# Engineering an antibody Fv against a Pseudoclavibacter WXG100 family type VII secretion target

Target, whose residues carry no prefix: MMQGGNPEDMERVKTVIETERGEVEQAMRALQAQVDSLIPDIWNGPDADAFVAEFNGDVVSRFEAVLQDMETAANELGRNAEEQRMTSAS

Starting Fv, with heavy (H:) and light (L:) chains each numbered sequentially: VH: QVQLQESGPGLVKPSQTLSLTCTVSAYSITSKYSWNWIRQHPGKGLEWIGYIDGEDLILYNPSLKSRVTISRDTSKNQFSLKLSSVTAADTAVYYCARRDIPAGFDSWGQGTTLTVSS VL: DIQMTQSPSSLSASVGDRVTITCRASQNISRFVAWYQQKPGKVPKPLIYSASRLQSGVPSRFSGSGSGTDFTLTISSLQPEDVATYFCHQYYSSPLTFGAGTKLELK

Predicted structure:
Amino acid sequence: MMQGGNPEDMERVKTVIETERGEVEQAMRALQAQVDSLIPDIWNGPDADAFVAEFNGDVVSRFEAVLQDMETAANELGRNAEEQRMTSAS
Amino acid sequence: QVQLQESGPGLVKPSQTLSLTCTVSAYSITSKYSWNWIRQHPGKGLEWIGYIDGEDLILYNPSLKSRVTISRDTSKNQFSLKLSSVTAADTAVYYCARRDIPAGFDSWGQGTTLTVSS
Amino acid sequence: DIQMTQSPSSLSASVGDRVTITCRASQNISRFVAWYQQKPGKVPKPLIYSASRLQSGVPSRFSGSGSGTDFTLTISSLQPEDVATYFCHQYYSSPLTFGAGTKLELK
Repeated sequence: MMQGGNPEDMERVKTVIETERGEVEQAMRALQAQVDSLIPDIWNGPDADAFVAEFNGDVVSRFEAVLQDMETAANELGRNAEEQRMTSAS
Repeated sequence: QVQLQESGPGLVKPSQTLSLTCTVSAYSITSKYSWNWIRQHPGKGLEWIGYIDGEDLILYNPSLKSRVTISRDTSKNQFSLKLSSVTAADTAVYYCARRDIPAGFDSWGQGTTLTVSS
Repeated sequence: DIQMTQSPSSLSASVGDRVTITCRASQNISRFVAWYQQKPGKVPKPLIYSASRLQSGVPSRFSGSGSGTDFTLTISSLQPEDVATYFCHQYYSSPLTFGAGTKLELK
């Protein structure tokens, strides 16, 4: 638990969140590309089409929402750090 | 068949917040679909604004994210859009639409025109 | 963001003509393309999904093809009621994006 609002620590955590978000997105897009490569050459037919469509429409969408939440959290930390600096400077 | 109907003001002043509601019939907004807002600017194409899904998951277009809030009211089977700090650039026809995973946007509301008057 | 580049922006054709409209994605989007028809003063109507699958109730003169980055909507024999603007749409990744549209008119 952070003691009050240390702006330097908030910015450090913000940077970690931004870095990890980038790595999660990269991994998710790599996985998406692998799933897409299944059709039609490796697996074809209605079952394969349904699996790829569900992965792309459901699983990918959930990751995209998580990535957006991580961005929001990082931005919130940045704003709170700036507010804390302004309060401490006065 | 699912029916979607937008409602809201036709005219909004600059800097105000636009508030739109989409009423959904024949399907619950908690069903496995996403419930989207899309707008069409005069003489331009379509722009996806964002969605809320049946499990309350929300995703916004990054270009609008700082000004947009999407929410739902399951007791009224409605979902809503708030767009803050509007300018003339936000003048458009606003649609609500249902997305089915394999089919894209399979059902659209009638659209409601928003004019931002300076 | 995935850009969908649609061509032509407009065209004129006669009843009975074969009409082809293309859409190019800025990256591989597999088959996650839909096509919409929007008649003047009306809402967009779905025509094609998954690049080539015909939406229920759509006349068989409409067809779609393509995978990866290049996609095509074809009207095999143009009818007067096909006067509309046509949009492609990718639903591979967010933000979901549309082509700029192709306005189809009768000669």

All structures and binding effects here are computed estimates that only experiments could confirm.

## L:serine 30 to phenylalanine

The binder with L:Phe30 was a weaker predicted hit than the starting design, which remained the current lead. In CDR-L1, serine had rested against Asp36, whereas the ring lay against Ala33. Despite gains elsewhere, the larger side chain seemed a poor fit beside this helix.

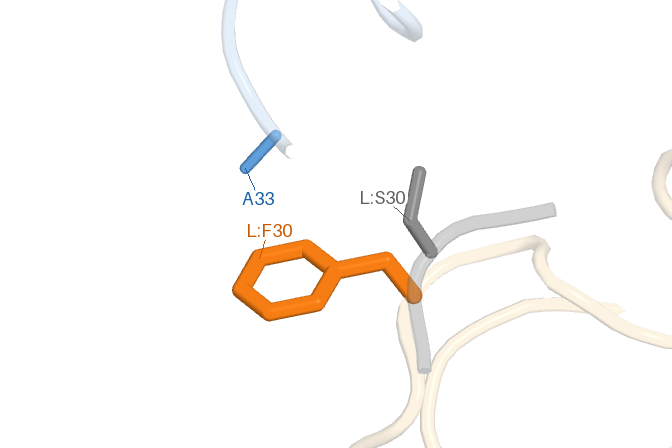
L:serine 30 to phenylalanine near Ala33, with the old binder overlaid on the new pose (old side chain gray, new orange, target blue). Throughout, dashed lines are the polar contacts of just the one model drawn; a bond that most other predictions lack is treated as absent in the text.

## H:leucine 59 to alanine, L:phenylalanine 32 to leucine, L:tyrosine 91 to phenylalanine

This mutant was predicted to bind worse than the current lead and was dropped. In CDR-H2, H:Ala59 gave up leucine's packing on Glu64 and only grazed Gln68. L:Leu32 in CDR-L1 lost Val52, while position L:91 in CDR-L3 remained marginal. Reduced packing was a plausible cause.

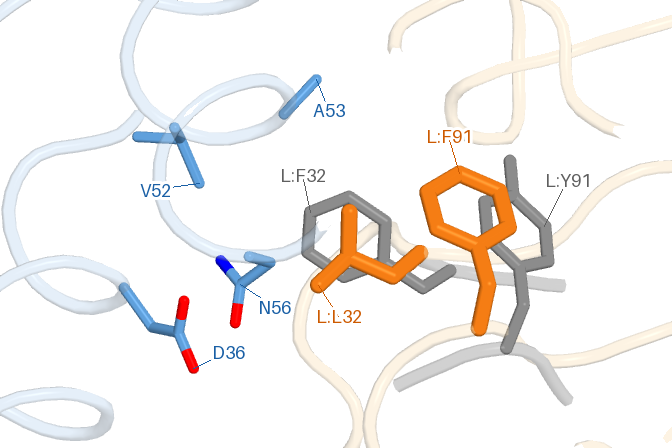
L:phenylalanine 32 to leucine and L:tyrosine 91 to phenylalanine, with Val52, Ala53 and Asn56.

## H:tyrosine 51 to isoleucine, L:tyrosine 92 to threonine, L:serine 93 to glycine

Computationally, this mutant bound unfavorably compared with the current lead. In CDR-L3, L:Tyr92 had packed against Gln32 and Asp36 and hydrogen-bonded to Asp36; threonine kept only a backbone bond to Gln32. H:Ile51 in CDR-H2 lost a faint contact with Ser61, and L:Gly93 one with Arg29. The shorter side chains probably left this surface poorly covered.

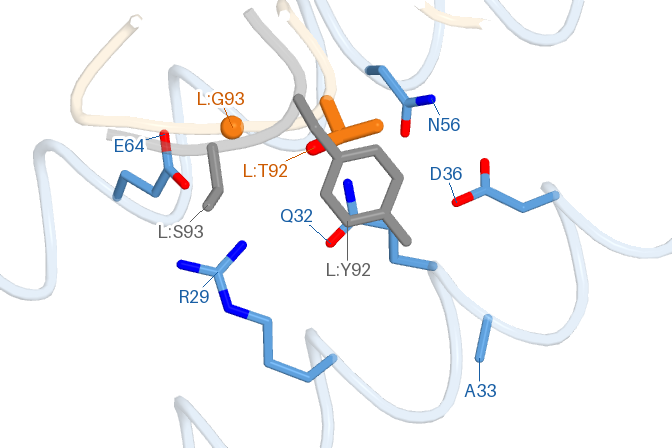
L:tyrosine 92 to threonine and L:serine 93 to glycine, with Arg29, Gln32 and Asp36.

## H:tyrosine 60 to glutamine, L:tyrosine 92 to histidine, L:serine 93 to aspartate

Predicted affinity was roughly maintained, and the current lead stood. H:Gln60 in CDR-H2 preserved the backbone bond to Gln68, and L:His92 still hydrogen-bonded to Asp36. L:Asp93 formed a salt bridge with Arg29 but sat near the like-charged Glu64, so attraction and repulsion may have cancelled.

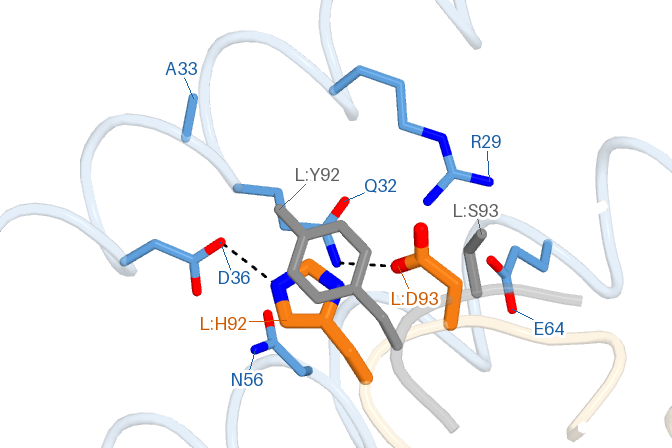
L:tyrosine 92 to histidine and L:serine 93 to aspartate, with Arg29, Asp36 and Glu64.

## H:leucine 59 to isoleucine, H:isoleucine 101 to leucine, L:tyrosine 92 to phenylalanine

With these substitutions, the modelled binder held the target about as firmly as the current lead, which was retained. H:Ile59 traded Gln68 for Ala65, and H:Leu101 in CDR-H3 traded Asp58 for Asn56. Lacking a hydroxyl, L:Phe92 lost the bond to Asp36 but packed on Arg29. Similar side chains seemed mostly to redistribute contacts.

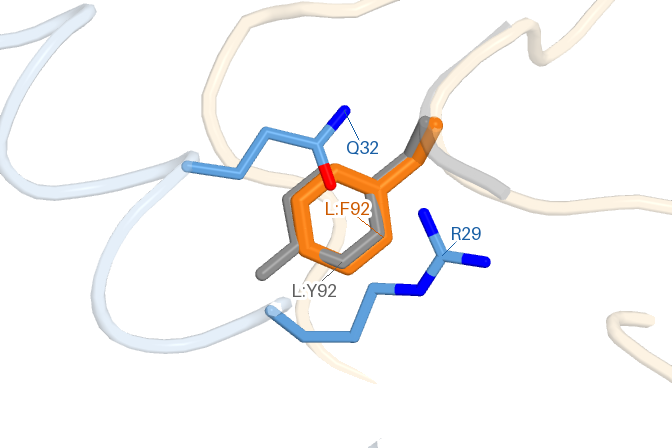
L:tyrosine 92 to phenylalanine, with Arg29 and Gln32 and the old binder overlaid on the new pose.

## H:isoleucine 101 to lysine, L:serine 93 to glutamine, L:serine 94 to glycine

This binder appeared in the prediction to bind more tightly and became the current lead. Isoleucine had merely packed against Gly57 and Asp58; H:Lys101 formed a salt bridge with Asp58, although it approached the positive Arg62. The longer L:Gln93 hydrogen-bonded to Arg29. L:Gly94 in CDR-L3 lost serine's side-chain bond to Glu64 but kept the backbone bond. Better polar pairing probably helped, though no substitution could be credited alone.

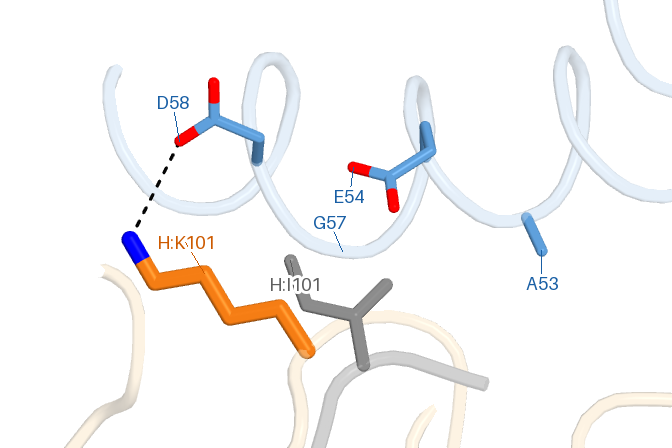
H:isoleucine 101 to lysine, with Glu54, Gly57 and Asp58.

## H:tyrosine 60 to leucine, L:tyrosine 92 to isoleucine, L:glycine 94 to proline

This mutant was a far weaker predicted hit than the current lead and could not be placed reliably on the target. The original residues had made backbone bonds to Gln68, Gln32 and Glu64, respectively. Proline lacks an amide hydrogen and restricts the backbone, making it one possible culprit.

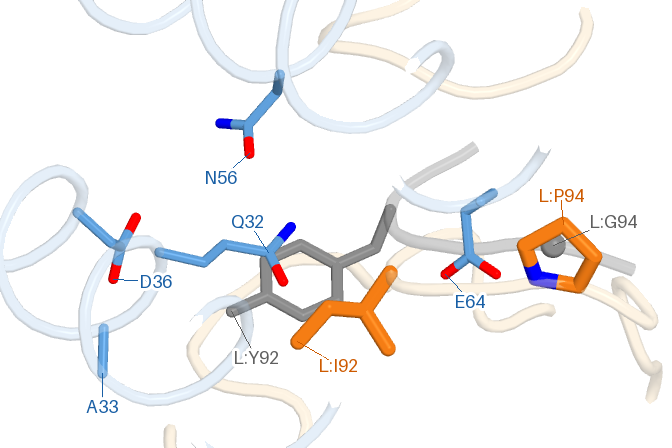
L:tyrosine 92 to isoleucine and L:glycine 94 to proline, with Gln32, Asp36 and Glu64.

## H:leucine 57 to tryptophan, L:serine 30 to alanine, L:tyrosine 92 to asparagine

This mutant was predicted to bind better, and all three substitutions were carried forward. In CDR-H2, H:Trp57 extended leucine's packing on Arg62 and Ala65 to Val66. L:Ala30 settled against Asp36, which serine had by then only brushed. L:Asn92 exchanged ring packing for side-chain hydrogen bonds to Gln32 and Asp36. Nearby in CDR-H2, H:Tyr51 gained a bond to Ser61. Each new side chain plausibly matched its patch: a broad ring on nonpolar surface, and an amide among polar groups.

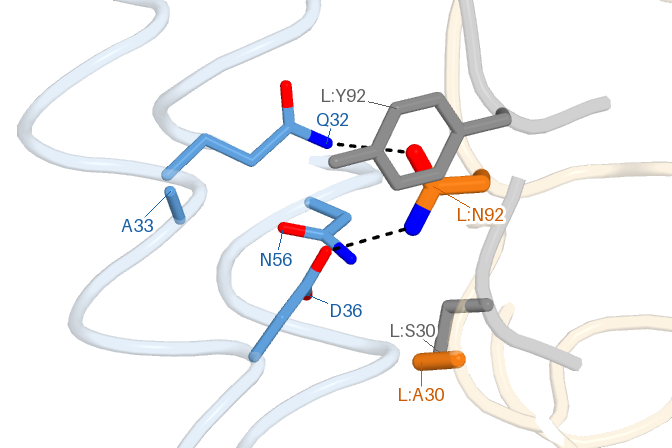
L:tyrosine 92 to asparagine and L:serine 30 to alanine, with Gln32 and Asp36.

## H:tyrosine 51 to tryptophan, H:leucine 59 to arginine, H:proline 102 to alanine

Computationally, this mutant bound unfavorably compared with the current lead. H:Trp51 touched Ser61 without hydrogen-bonding to it. H:Arg59 gained a salt bridge with Glu64 but lost packing on Ala65 and Gln68, while position H:102 in CDR-H3 stayed peripheral. The new charge pair apparently did not repay the losses.

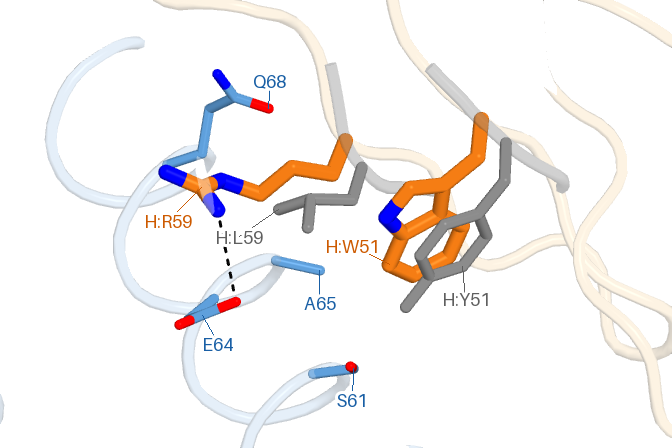
H:leucine 59 to arginine and H:tyrosine 51 to tryptophan, with Ser61, Glu64, Ala65 and Gln68.

## H:tyrosine 51 to phenylalanine, H:aspartate 53 to glutamate, H:leucine 59 to isoleucine

Predicted affinity worsened sharply against the current lead, and no dependable pose emerged. These conservative CDR-H2 changes removed the hydroxyl available to Ser61, lengthened the acid paired with Arg62 and reshaped the side chain lying on Ala65. The loop may have needed precise geometry as well as suitable chemistry.

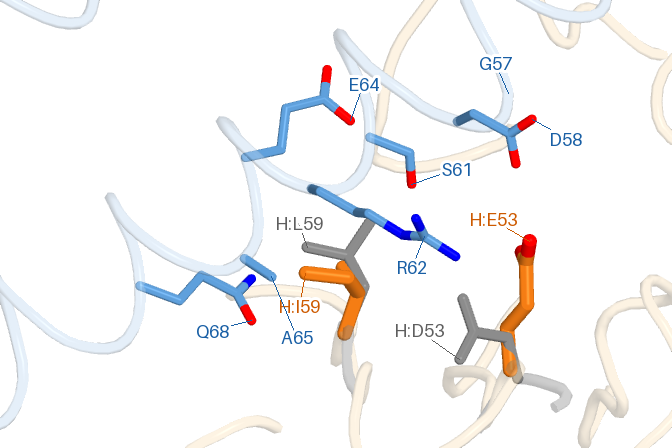
H:leucine 59 to isoleucine and H:aspartate 53 to glutamate, overlaid on the earlier pose, with Arg62, Glu64 and Ala65.

## H:tyrosine 51 to valine, H:leucine 59 to isoleucine, H:arginine 99 to lysine

With these substitutions, the modelled binder held the target less firmly than the current lead. H:Val51 no longer reached Ser61, and H:Ile59 packed on Ser61 and Ala65 but left Glu64 and Gln68. Position H:99 in CDR-H3 made no lasting contact with either side chain, so any effect there was probably indirect.

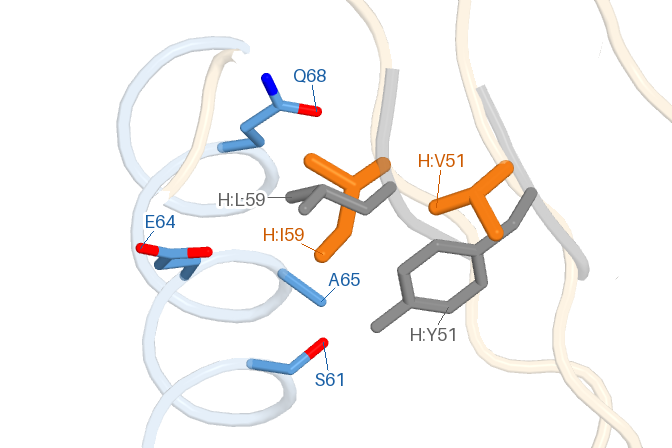
H:leucine 59 to isoleucine and H:tyrosine 51 to valine, with Ser61, Glu64, Ala65 and Gln68.

## H:tyrosine 51 to alanine, H:leucine 59 to methionine, H:arginine 99 to leucine

This binder appeared in the prediction to bind far less tightly than the current lead. H:Ala51 lost Ser61, H:Met59 lost Ala65, and the framework residue H:Lys65 lost its salt bridge with Glu71. H:Leu99, like arginine, stayed off the target. Removing the tyrosine ring may also have left CDR-H2 less well supported.

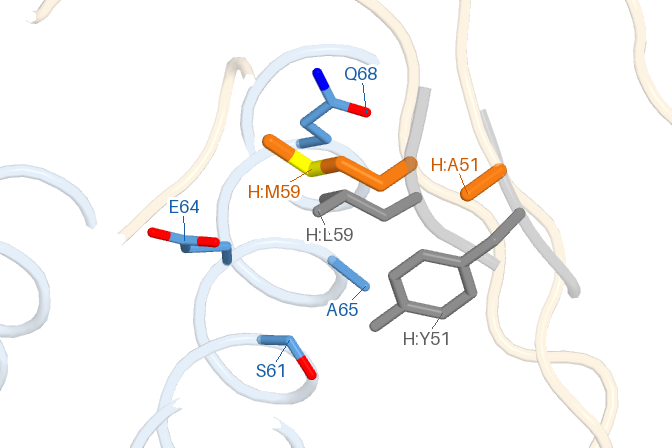
H:leucine 59 to methionine and H:tyrosine 51 to alanine, with Ser61, Ala65 and Gln68.

## H:aspartate 53 to tyrosine, H:leucine 59 to aspartate, L:glycine 94 to threonine

This mutant was a much weaker predicted hit than the current lead, with an uncertain binding mode. H:Tyr53 removed a charged partner of Arg62, and H:Asp59 put an acid where leucine had touched Glu64, inviting repulsion. L:Thr94 added bulk where glycine's backbone had bonded to that same glutamate.

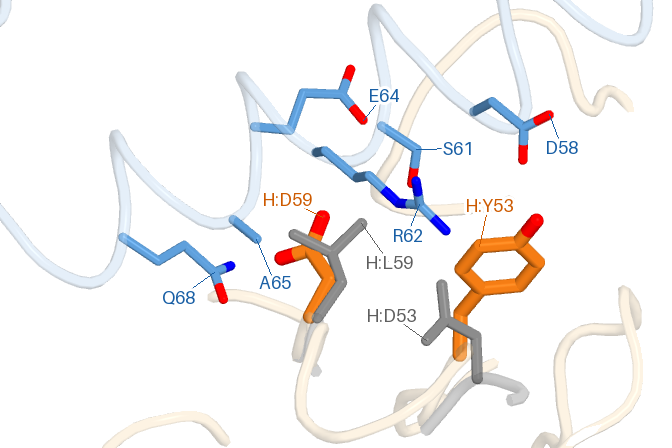
H:leucine 59 to aspartate and H:aspartate 53 to tyrosine, overlaid on the earlier pose, with Arg62 and Glu64.

## L:phenylalanine 32 to leucine

The L:Leu32 mutant was predicted to bind better and became the current lead. Phenylalanine had packed on Ile39, Val52 and Ala53; leucine lay against Ala53 and Asn56. L:Ala30 now reached Ile39, L:Ser50 met Asp49, and L:Gln93 recovered its bond to Arg29, suggesting that the smaller side chain let the light chain seat better. The earlier setback involving this substitution may have reflected its companions or the different background.

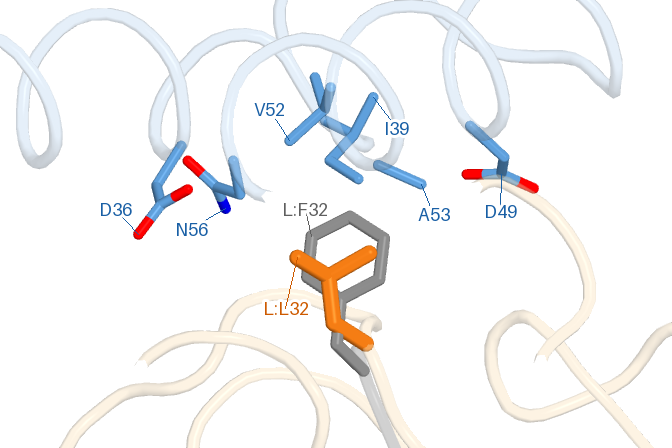
L:phenylalanine 32 to leucine, with Ile39, Val52, Ala53 and Asn56.

## H:tyrosine 60 to tryptophan, L:arginine 53 to lysine, L:asparagine 92 to leucine

Computationally, this mutant bound very unfavorably compared with the current lead. In CDR-L2, L:Lys53 kept arginine's charge but lost its salt bridge with Asp49 and its packing on Pro46. Nonpolar L:Leu92 could not reproduce the side-chain bonds to Gln32 and Asp36. H:Trp60 packed on Gln68, but H:Lys65 lost its hold there. The missing polar contacts probably outweighed the added packing.

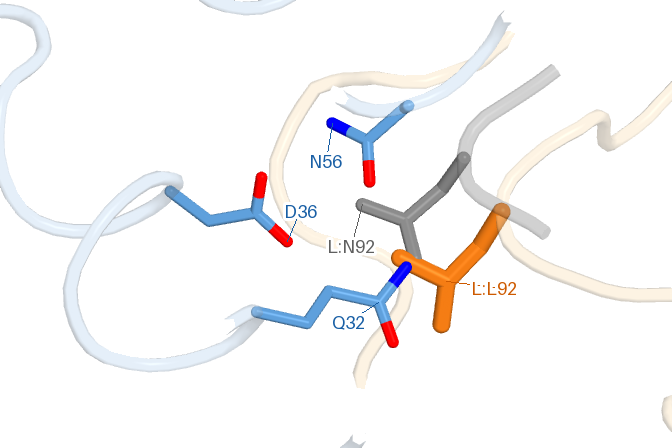
L:asparagine 92 to leucine, with Gln32 and Asp36.

## H:aspartate 53 to tyrosine, H:leucine 59 to histidine, H:tyrosine 60 to threonine

Predicted affinity fell far below that of the current lead, and the complex could not be modelled with confidence. H:Tyr53 again removed an acid facing Arg62, H:His59 replaced nonpolar packing with a polar ring, and H:Thr60 altered the residue whose backbone had bonded to Gln68. Their separate effects were unresolved.

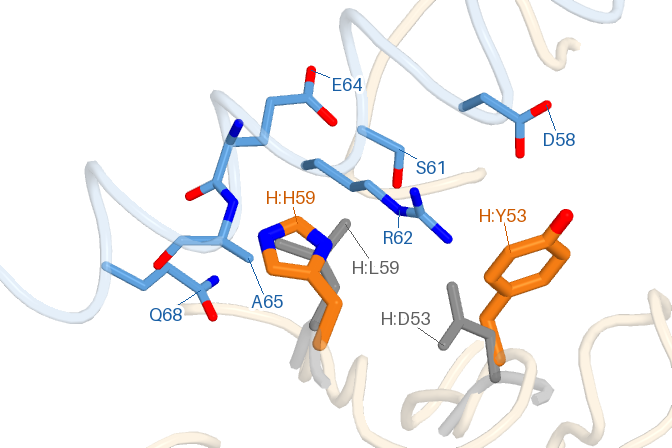
H:leucine 59 to histidine and H:aspartate 53 to tyrosine, overlaid on the earlier pose, with Arg62, Ala65 and Gln68.

## H:tyrosine 51 to arginine, H:leucine 59 to glutamate, H:tyrosine 60 to phenylalanine

With these substitutions, the modelled binder held the target far less firmly than the current lead and found no convincing pose. H:Arg51 replaced the partner of Ser61, and H:Glu59 risked repulsion from Glu64. H:Phe60 seemed the mildest change, since that position had bonded through its backbone.

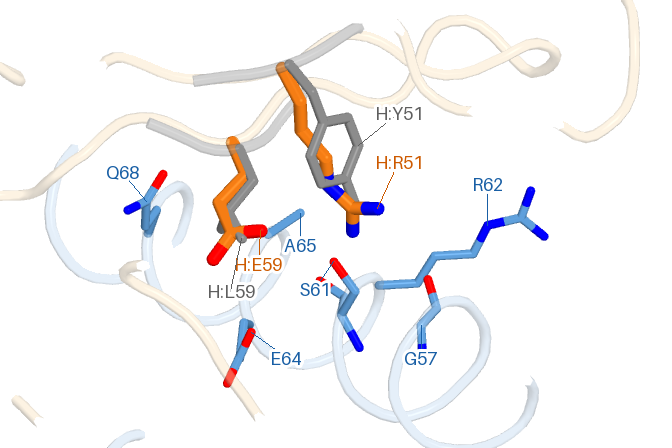
H:leucine 59 to glutamate and H:tyrosine 51 to arginine, overlaid on the earlier pose, with Ser61, Arg62 and Glu64.

## L:glutamine 93 to tyrosine

With L:Tyr93, the binder appeared in the prediction to bind much less tightly than the current lead. The ring packed on Arg29 and Gln32 but lost glutamine's hydrogen bond to Arg29. Because earlier leads had managed without that bond, the contacts did not explain the size of the drop.

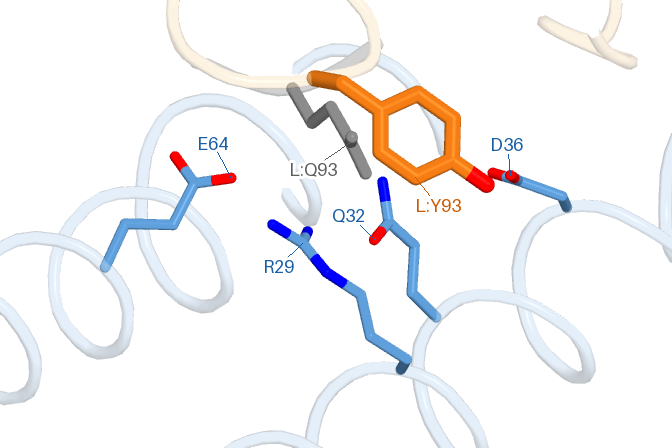
L:glutamine 93 to tyrosine, with Arg29 and Gln32.

## The final design and the target's preferences

The best design carried H:Trp57, H:Lys101, L:Ala30, L:Leu32, L:Asn92, L:Gln93 and L:Gly94. Its interface was modelled confidently, and it was predicted to bind far better than the starting Fv.

Final sequence: VH: QVQLQESGPGLVKPSQTLSLTCTVSAYSITSKYSWNWIRQHPGKGLEWIGYIDGEDWILYNPSLKSRVTISRDTSKNQFSLKLSSVTAADTAVYYCARRDKPAGFDSWGQGTTLTVSS VL: DIQMTQSPSSLSASVGDRVTITCRASQNIARLVAWYQQKPGKVPKPLIYSASRLQSGVPSRFSGSGSGTDFTLTISSLQPEDVATYFCHQYNQGPLTFGAGTKLELK

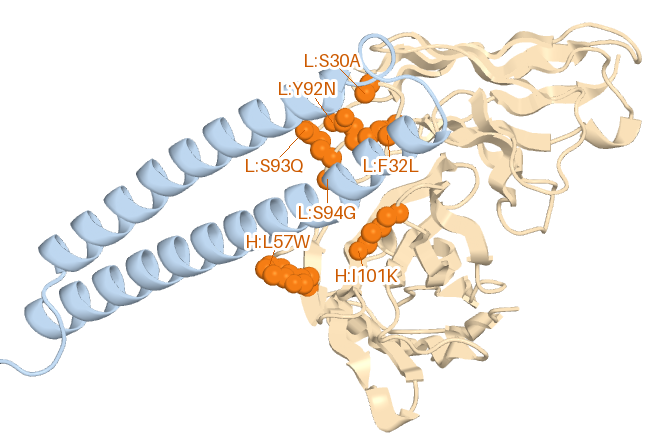
The final complex, with the target pale blue, the binder pale orange and the substituted side chains as orange spheres.

On the heavy chain, the predictions favored keeping CDR-H2 closely matched to the helix running from Ser61 to Gln68: H:Tyr51 for its hydrogen bond to Ser61, the acids H:Asp53 and H:Glu55 for Arg62, and H:Trp57 and H:Leu59 for packing around Ala65. Lysines at H:101 and H:65 paired with Asp58 and Glu71.

On the light chain, they favored a small residue at L:30, leucine at L:32 and arginines at L:31 and L:53 facing Asp49. Amides at L:92 and L:93 suited Gln32, Asp36 and Arg29, while L:Gly94 offered its backbone to Glu64.

The predictions disfavored large rings at L:30 and L:93, each tested alone. With less certainty, because the substitutions came in groups, they also argued against replacing H:Tyr51 or H:Asp53, shortening or charging H:Leu59, and placing aliphatic side chains at L:92.